# Side chains at the interface of a guanylate kinase minibinder

The target is guanylate kinase from Gammaproteobacteria, an enzyme that transfers phosphate from ATP to GMP. The binder's site spans loops, helices and strands, where several arginines lie alongside aromatic side chains.

Target sequence: MPENLHKLFVISSPSGGGKTSLINKVFEDSRSTNFEKSISDTSRQKRQGDLEGKDYYFLSEKDFKEKIKKEEYVEYATVFGNFYGTSKNEIKTKYNNSNLVLELDWQGAYAVKKLFDDAKLIFLVPPSLDDLKQRLIKRNLDSSESIENRLSEAKKEISKSEMYDFLVLNDDFDRAFEDLSQILFKGISSKDFNSRVSKDLIERLVE

Starting minibinder, 71 residues: MKLNDNYKGELFLDMEDGKPTEAYSVVFELEDGKVVDQTSVEEYNVTGMTVEEVKEYFKELFEEFRKYLNQ

Predicted starting complex, target first:
């Protein structure tokens, strides 16, 4: 019999790919009662409007570094003097009691899969680079140079798609949500999932 | 927002039905005024906030980075 009845999901997408709206809809759905999101640790100071245990677990820099030394993080990074990371205890504790959804880039997804080999890795694929570019342009007040840099990072992220168990085409919101629902709520295996993402699409996106 | 001669911060917003859902804060590294690198800092679920509240929240973040970079 399986030792753990819950499932662990990691969802990745290129920056600006609309991941948050889909995940919000997942957690608004009545089928998500037994689902939780992972909450990261940070050493940045809590700001007005932050909620402890919802936005982050706020730690001192000293306590964060101690957890690093004890190898308590799946992944972590330093950004402008502040640490951010996904703790092993957060995953283990929540995974024991619920299905768990992590929002991580490809490096974090890889790290989770190494520690939890039953983790299900999901990548949200934009329907075209033009679609992704238009989303970034619409939200960016600044130079075309900034957009090209964001596109370059997106191509790098998409080039890692082969490591994922599921590729979900993020074209039509309702269709993408239906595909994600089969994975999250109906437990479809990667073998049985009829992905709408072709190899040709991936090749065009990374050109 | 200019942080110093070598860095600027930008805020990107995902919008749905005229309301923000996610905010992306990015710091771009500059050489001779041109972007040469970037770091994504925070991707934050801002559902339920107004655009003005989001801008104010991230203004505080970028002021912290300005202070850190100019020590």
């Amino acid at each position: 019999m399986p030792e753990n009845l819950h499932k662990l999901f990691v969802i990745s997408s290129p920056s600006g790919g609309g991941k948050t709206s889909l995940i919000n809809k997942v957690f608004e759905d009545s089928r998500s009662t037994n689902f939780e999101k992972s909450i990261s640790d940070t050493s940045r100071q809590k700001r007005q409007g932050d909620l402890e245990g919802k936005d982050y677990y706020f730690l001192s820099e000293k306590d964060f570094k101690e957890k690093i030394k004890k190898e308590e993080y799946v992944e972590y990074a330093t950004v402008f003097g502040n640490f951010y990371g996904t703790s092993k205890n957060e995953i283990k504790t929540k995974y024991n009691n619920s299905n768990l959804v992590l929002e991580l880039d490809w490096q974090g997804a890889y790290a989770v899969k190494k520690l939890f080999d039953d983790a299900k890795l999901i990548f949200l694929v934009p329907p075209s680079l033009d679609d992704l570019k238009q989303r970034l342009i619409k939200r960016n007040l600044d130079s075309s140079e900034s957009i090209e840099n964001r596109l370059s990072e997106a191509k790098k992220e998409i080039s890692k798609s082969e490591m994922y168990d599921f590729l979900v085409l993020n074209d039509d919101f309702d269709r993408a949500f239906e595909d994600l629902s089969q994975i999250l709520f109906k437990g479809i295996s990667s073998k049985d999932f009829n992905s709408r993402v072709s190899k040709d699409l991936i090749e065009r996106l990374v050109e | 927002m200019k942080l110093n001669d070598n860095y600027k911060g930008e805020l990107f917003l995902d919008m749905e039905d005229g309301k923000p859902t996610e905010a992306y804060s990015v710091v771009f590294e500059l050489e001779d005024g041109k972007v040469v690198d970037q770091t994504s800092v925070e991707e934050y679920n801002v559902t339920g906030m107004t655009v003005e509240e989001v801008k104010e929240y991230f203004k505080e973040l970028f002021e912290e980075f300005r202070k850190y970079l100019n020590q």

All structures and binding outcomes here are computer predictions, with no laboratory measurement behind them. Each variant makes one swap in the parent, meaning the best design so far, and is compared with it.

## The central sheet

Binder Gln38, on strand 4, rests against target Asn149, Arg150 and Glu153 and hydrogen-bonds to the Asn149 backbone. Would you expect swapping glutamine 38 to lysine to destabilise the complex?

Prediction: Yes, the complex is likely destabilised, so glutamine stays. No reliable pose emerges, but lysine's positive charge may sit poorly beside Arg150.

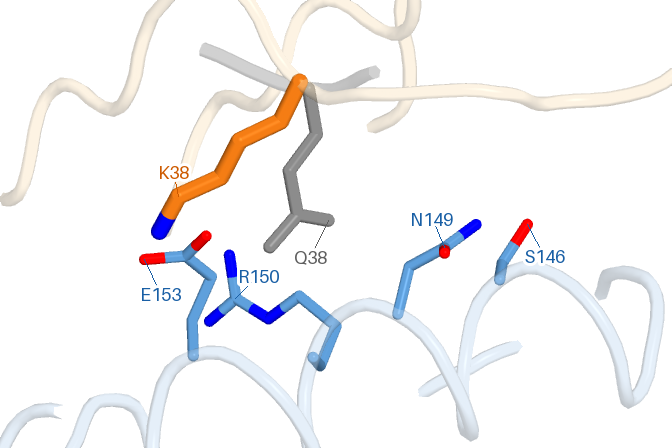
Glutamine 38 (gray) to lysine (orange), overlaid on the parent's pose, with target Asn149, Arg150 and Glu153 in blue. Throughout, dashed lines are the polar contacts of just the one model drawn; the text counts only contacts that most of the models share.

Binder Leu13, on strand 2, makes a backbone hydrogen bond to target Arg139. Would the leucine 13 to aspartate variant bind better or worse than the parent?

Prediction: Worse, and its placement is uncertain. The backbone bond does not explain this, though leucine may help hold the strand in shape.

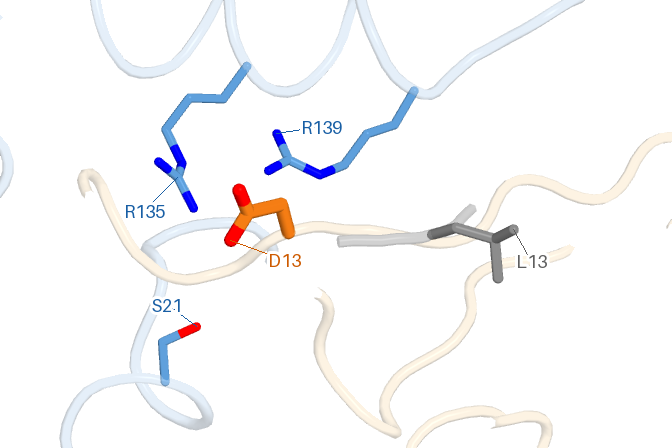
Leucine 13 to aspartate, overlaid on the parent's pose, with target Ser21, Arg135 and Arg139.

## The binder's helix

Binder Phe65 lies against target Phe80. True or false: the phenylalanine 65 to isoleucine variant would outperform the parent.

Prediction: True, by a wide margin, and it becomes the parent. Ile65 still meets Phe80, while binder Asn45 gains contact with target Thr20. A smaller hydrophobic side chain may let the surfaces settle together more comfortably.

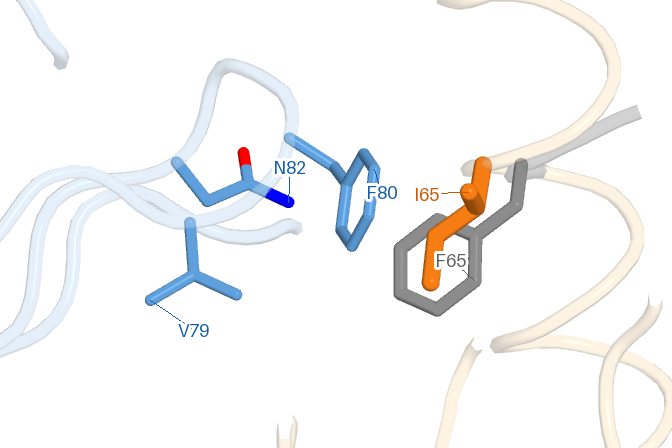
Phenylalanine 65 to isoleucine, with target Val79, Phe80 and Asn82.

Binder Leu61 leans on target Arg47. Would you expect swapping leucine 61 to asparagine to destabilise the complex?

Prediction: Yes, likely severely, so the swap is dropped. No dependable pose is found. Asparagine may be too short and polar to replace leucine's packing, and it has no charge to compensate.

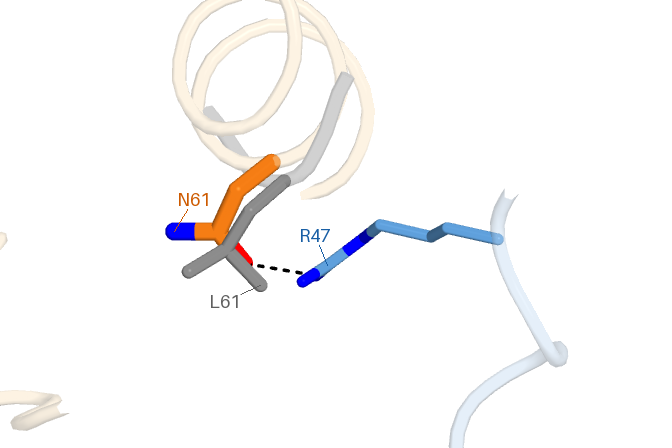
Leucine 61 to asparagine, with target Arg47.

Binder Tyr68 covers target Phe80 and Gly81. Would the tyrosine 68 to valine variant bind better or worse than the parent?

Prediction: Worse than the parent. Valine retains Phe80 but loses Gly81, probably for lack of reach. Binder Gln38 and Ser40 also lose hydrogen bonds to target Arg150.

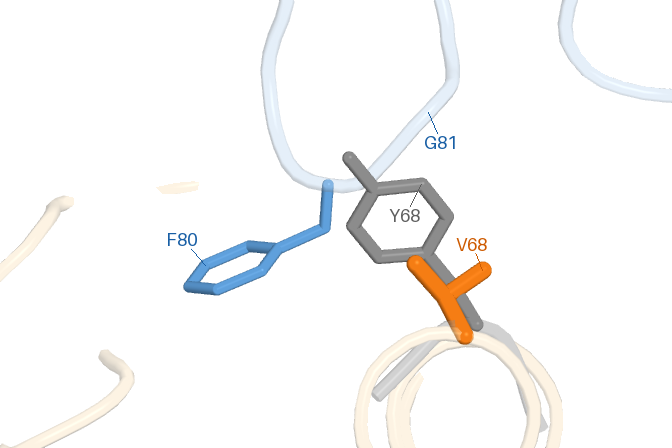
Tyrosine 68 to valine, with target Phe80 and Gly81.

## Sheet and helix against the target's loops

Binder Glu16, on strand 2, hydrogen-bonds to target Ser21. True or false: the glutamate 16 to phenylalanine variant would outperform the parent.

Prediction: False, it would fall far short. Its pose is unresolved, but phenylalanine cannot supply glutamate's hydrogen bond, and the ring may crowd nearby loops.

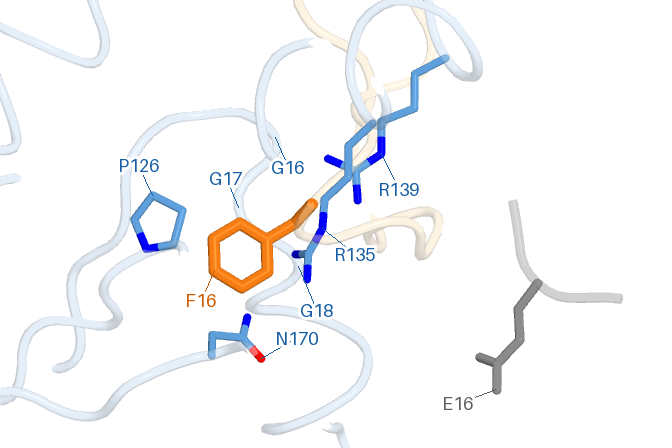
Glutamate 16 to phenylalanine, overlaid on the parent's pose, with target Gly16, Gly17, Gly18, Arg135 and Arg139.

Binder Thr39, on strand 4, touches target Phe80. Would you expect swapping threonine 39 to proline to destabilise the complex?

Prediction: Yes, the complex is likely much less stable, with no trustworthy pose. Proline lacks a backbone amide hydrogen and may distort a strand that carries many target contacts.

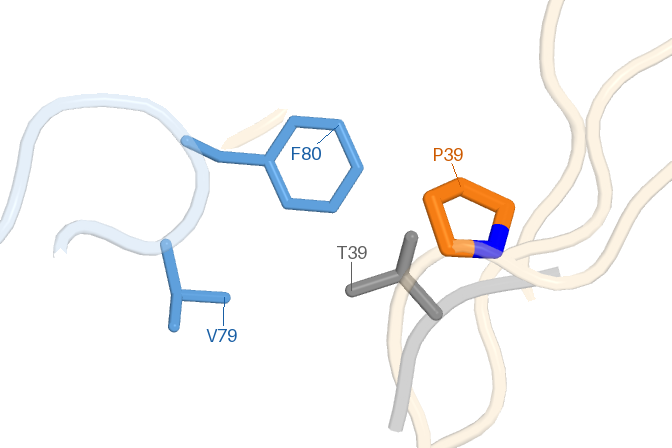
Threonine 39 to proline, overlaid on the parent's pose, with target Val79 and Phe80.

On the binder's helix, Leu61 still rests on target Arg47. Would the leucine 61 to glutamate variant bind better or worse than the parent?

Prediction: Far worse, so the parent stands. Glu61 packs against Arg47 and forms a salt bridge with it. However, binder Val26 and Phe28 lose contact with target Arg150, and binder Gln38 loses its bond to the target's Asn149 backbone. These distant losses may outweigh the local gain.

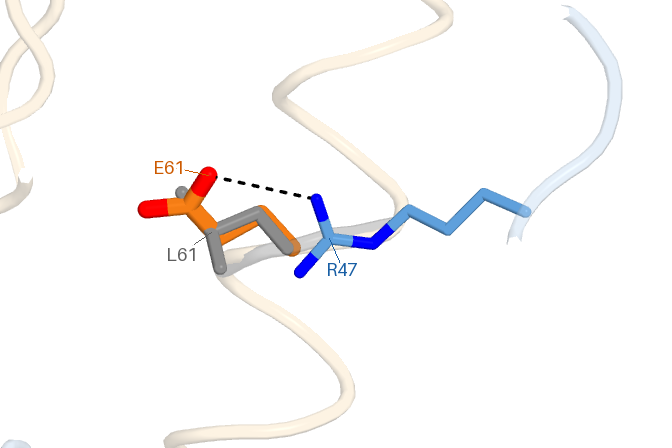
Leucine 61 to glutamate, with target Arg47.

Binder Leu13 and target Arg139 are hydrogen-bonded backbone to backbone. True or false: the leucine 13 to methionine variant would outperform the parent.

Prediction: False, it would underperform badly, and it cannot be placed with confidence. The contacts offer no explanation. Since aspartate also fares poorly, leucine's particular shape may matter.

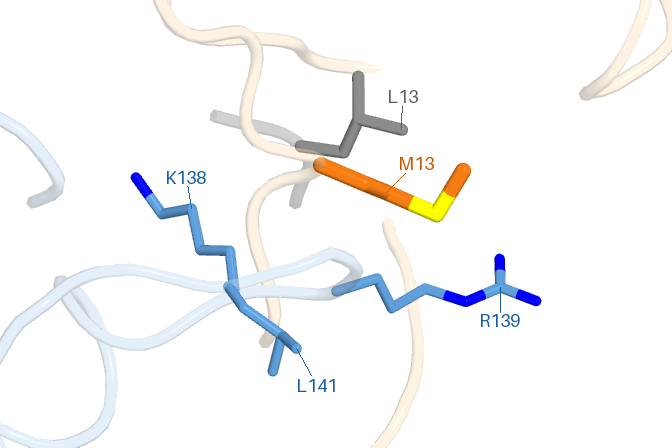
Leucine 13 to methionine, with target Lys138, Arg139 and Leu141.

Binder Tyr24, on strand 3, sits against target Ser15 and Gly16. Would you expect swapping tyrosine 24 to glutamate to destabilise the complex?

Prediction: No, the complex is likely stabilised, and Glu24 joins Ile65 in the parent. It hydrogen-bonds to Ser15 and forms salt bridges with target Arg139 and Arg150. This charge pairing probably drives the gain. Nearby, binder Gln38 shifts its hydrogen bonding to the Arg150 backbone, and binder Val26 loses contact with that arginine.

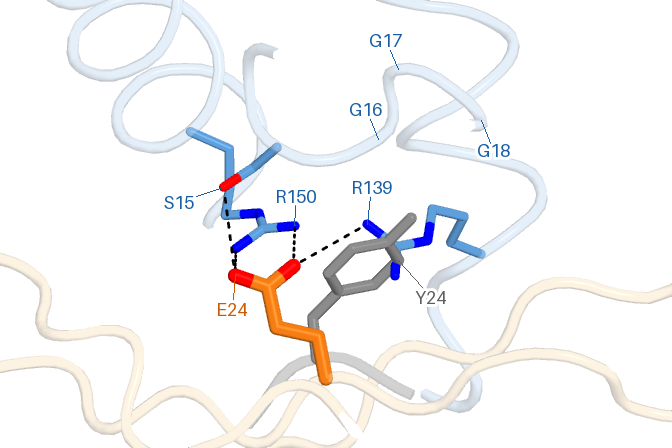
Tyrosine 24 to glutamate, with target Ser15, Gly16, Arg139 and Arg150.

## The helix beside target Phe80 and Arg47

Binder Ile65 nestles against target Phe80. Would the isoleucine 65 to tyrosine variant bind better or worse than the parent?

Prediction: Worse, so isoleucine stays. Tyrosine only grazes Phe80, and binder Glu42 loses its salt bridge to target Arg47. Together with the phenylalanine comparison, this suggests that an aromatic ring fits here less well than a compact, branched side chain.

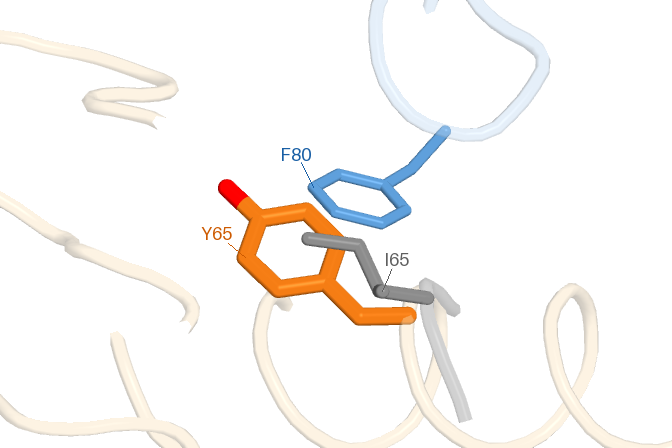
Isoleucine 65 to tyrosine, with target Phe80.

In the current parent, binder Leu61 only brushes target Arg44, Arg47 and Tyr84. True or false: swapping leucine 61 to glutamate in this background would outperform the parent.

Prediction: True, and Glu61 is carried forward. It again packs against Arg47 and forms a salt bridge, although hydrogen bonds from binder Tyr57 to Arg47 and binder Glu64 to target Asn82 disappear. The earlier losses around target Arg150 do not recur. The two parents differ only at position 24, so Glu24 may anchor that region while leaving leucine little packing to give up.

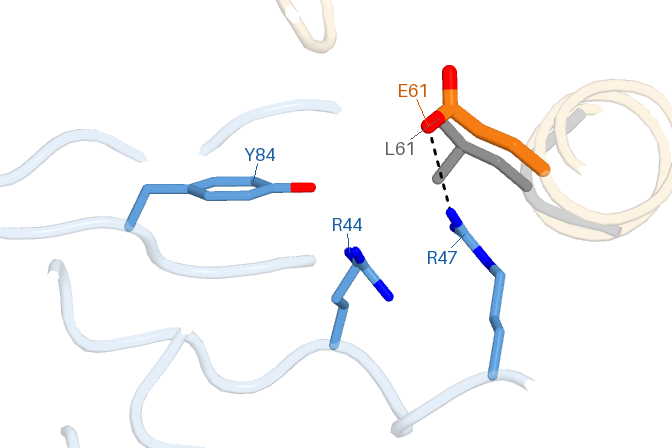
Leucine 61 to glutamate, with target Arg44, Arg47 and Tyr84.

## Strands 3 and 4

Binder Glu24 pairs with target Arg139 and Arg150. Would you expect swapping glutamate 24 to leucine to destabilise the complex?

Prediction: Yes, likely by a large amount, so glutamate stays. Leucine touches Arg150 but forms no salt bridges. Binder Gln38 loses its bond to the Arg150 backbone, and binder Val41 parts from target Val79 and Phe80. As with tyrosine, a neutral side chain seems a poorer match for these arginines.

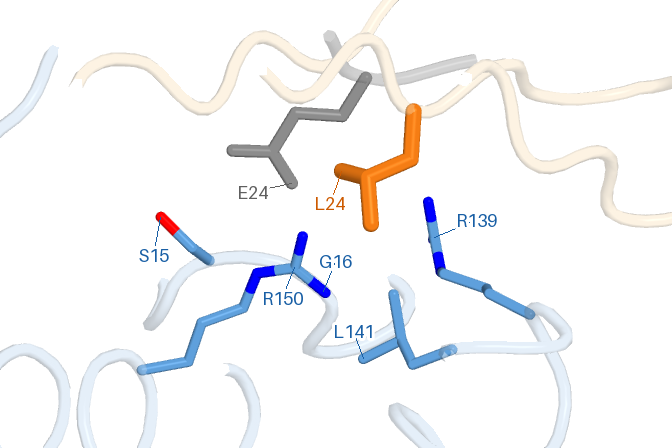
Glutamate 24 to leucine, with target Ser15, Arg139 and Arg150.

Binder Glu42 forms salt bridges with target Arg44 and Arg47 and hydrogen-bonds to target Tyr84. Would the glutamate 42 to tyrosine variant bind better or worse than the parent?

Prediction: Worse than the parent. The new ring rests on target Tyr56 instead, which probably cannot repay the loss of the charged network.

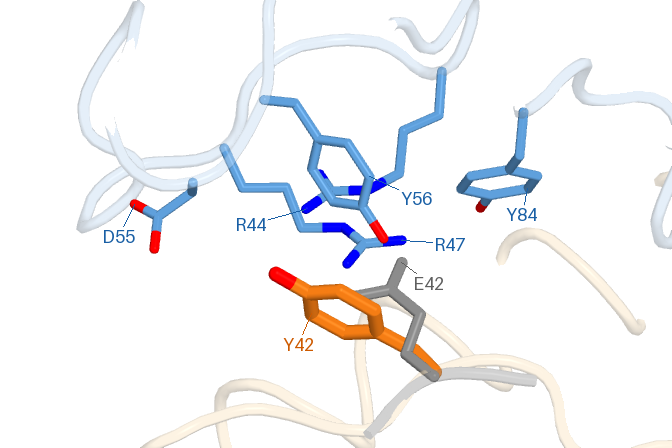
Glutamate 42 to tyrosine, with target Arg44, Arg47, Tyr56 and Tyr84.

Binder Val41 fits against target Val79 and Phe80. True or false: the valine 41 to alanine variant would outperform the parent.

Prediction: False, it would underperform. Alanine makes no lasting target contact and is probably too small to reach this hydrophobic patch. Other contacts rearrange, with binder Glu22 gaining a salt bridge to target Arg139 and binder Gln38 letting go of target Arg150.

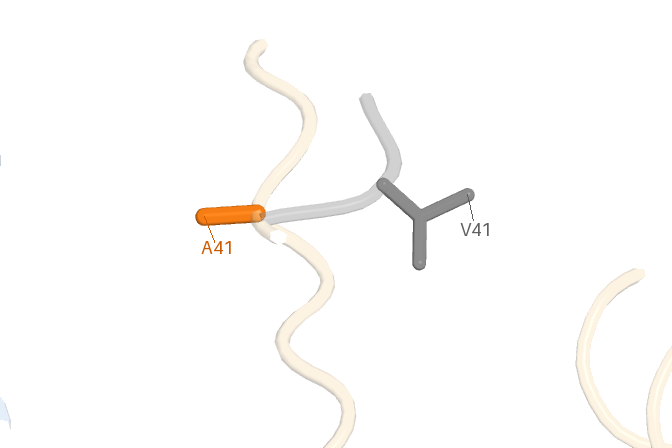
Valine 41 to alanine, with the parent overlaid on the variant's pose and no target residue near enough to draw.

## What the target wants from a binder

The best design in the series combines phenylalanine 65 to isoleucine, tyrosine 24 to glutamate and leucine 61 to glutamate. It is predicted to bind far better than the starting design, with a confidently modelled interface.

Final sequence: MKLNDNYKGELFLDMEDGKPTEAESVVFELEDGKVVDQTSVEEYNVTGMTVEEVKEYFKEEFEEIRKYLNQ

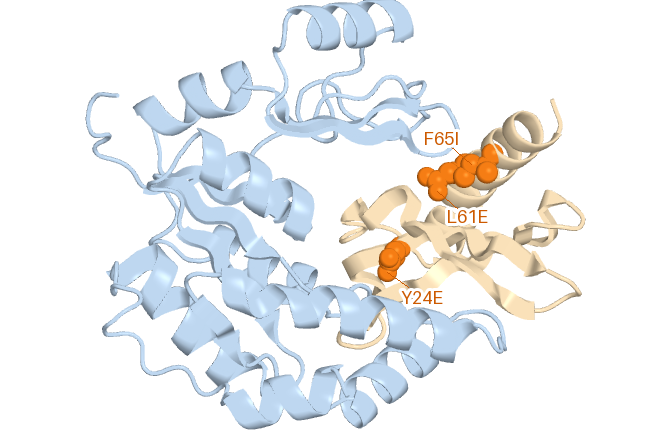
The final complex, with the target pale blue, the binder pale orange and side chains that differ from the start as orange spheres.

The predictions favor acidic binder residues facing the target's arginines: Glu24 for Arg139 and Arg150, and Glu42 for Arg44 and Arg47. Binder Glu61 also pairs with Arg47, but helps only in the background containing Glu24, so a new salt bridge must be judged alongside the rest of the interface.

Around target Phe80, they favor packing side chains of suitable size: a compact isoleucine at binder position 65, valine at 41 and the longer reach of tyrosine at 68. Along the binder's sheet, they favor keeping Leu13, Glu16, Gln38 and Thr39.

They disfavor aromatic rings at binder positions 16, 42 and 65, neutral side chains at 24, and smaller ones at 41 and 68. Lysine at 38, proline at 39, asparagine at 61 and aspartate or methionine at 13 are also predicted to weaken binding.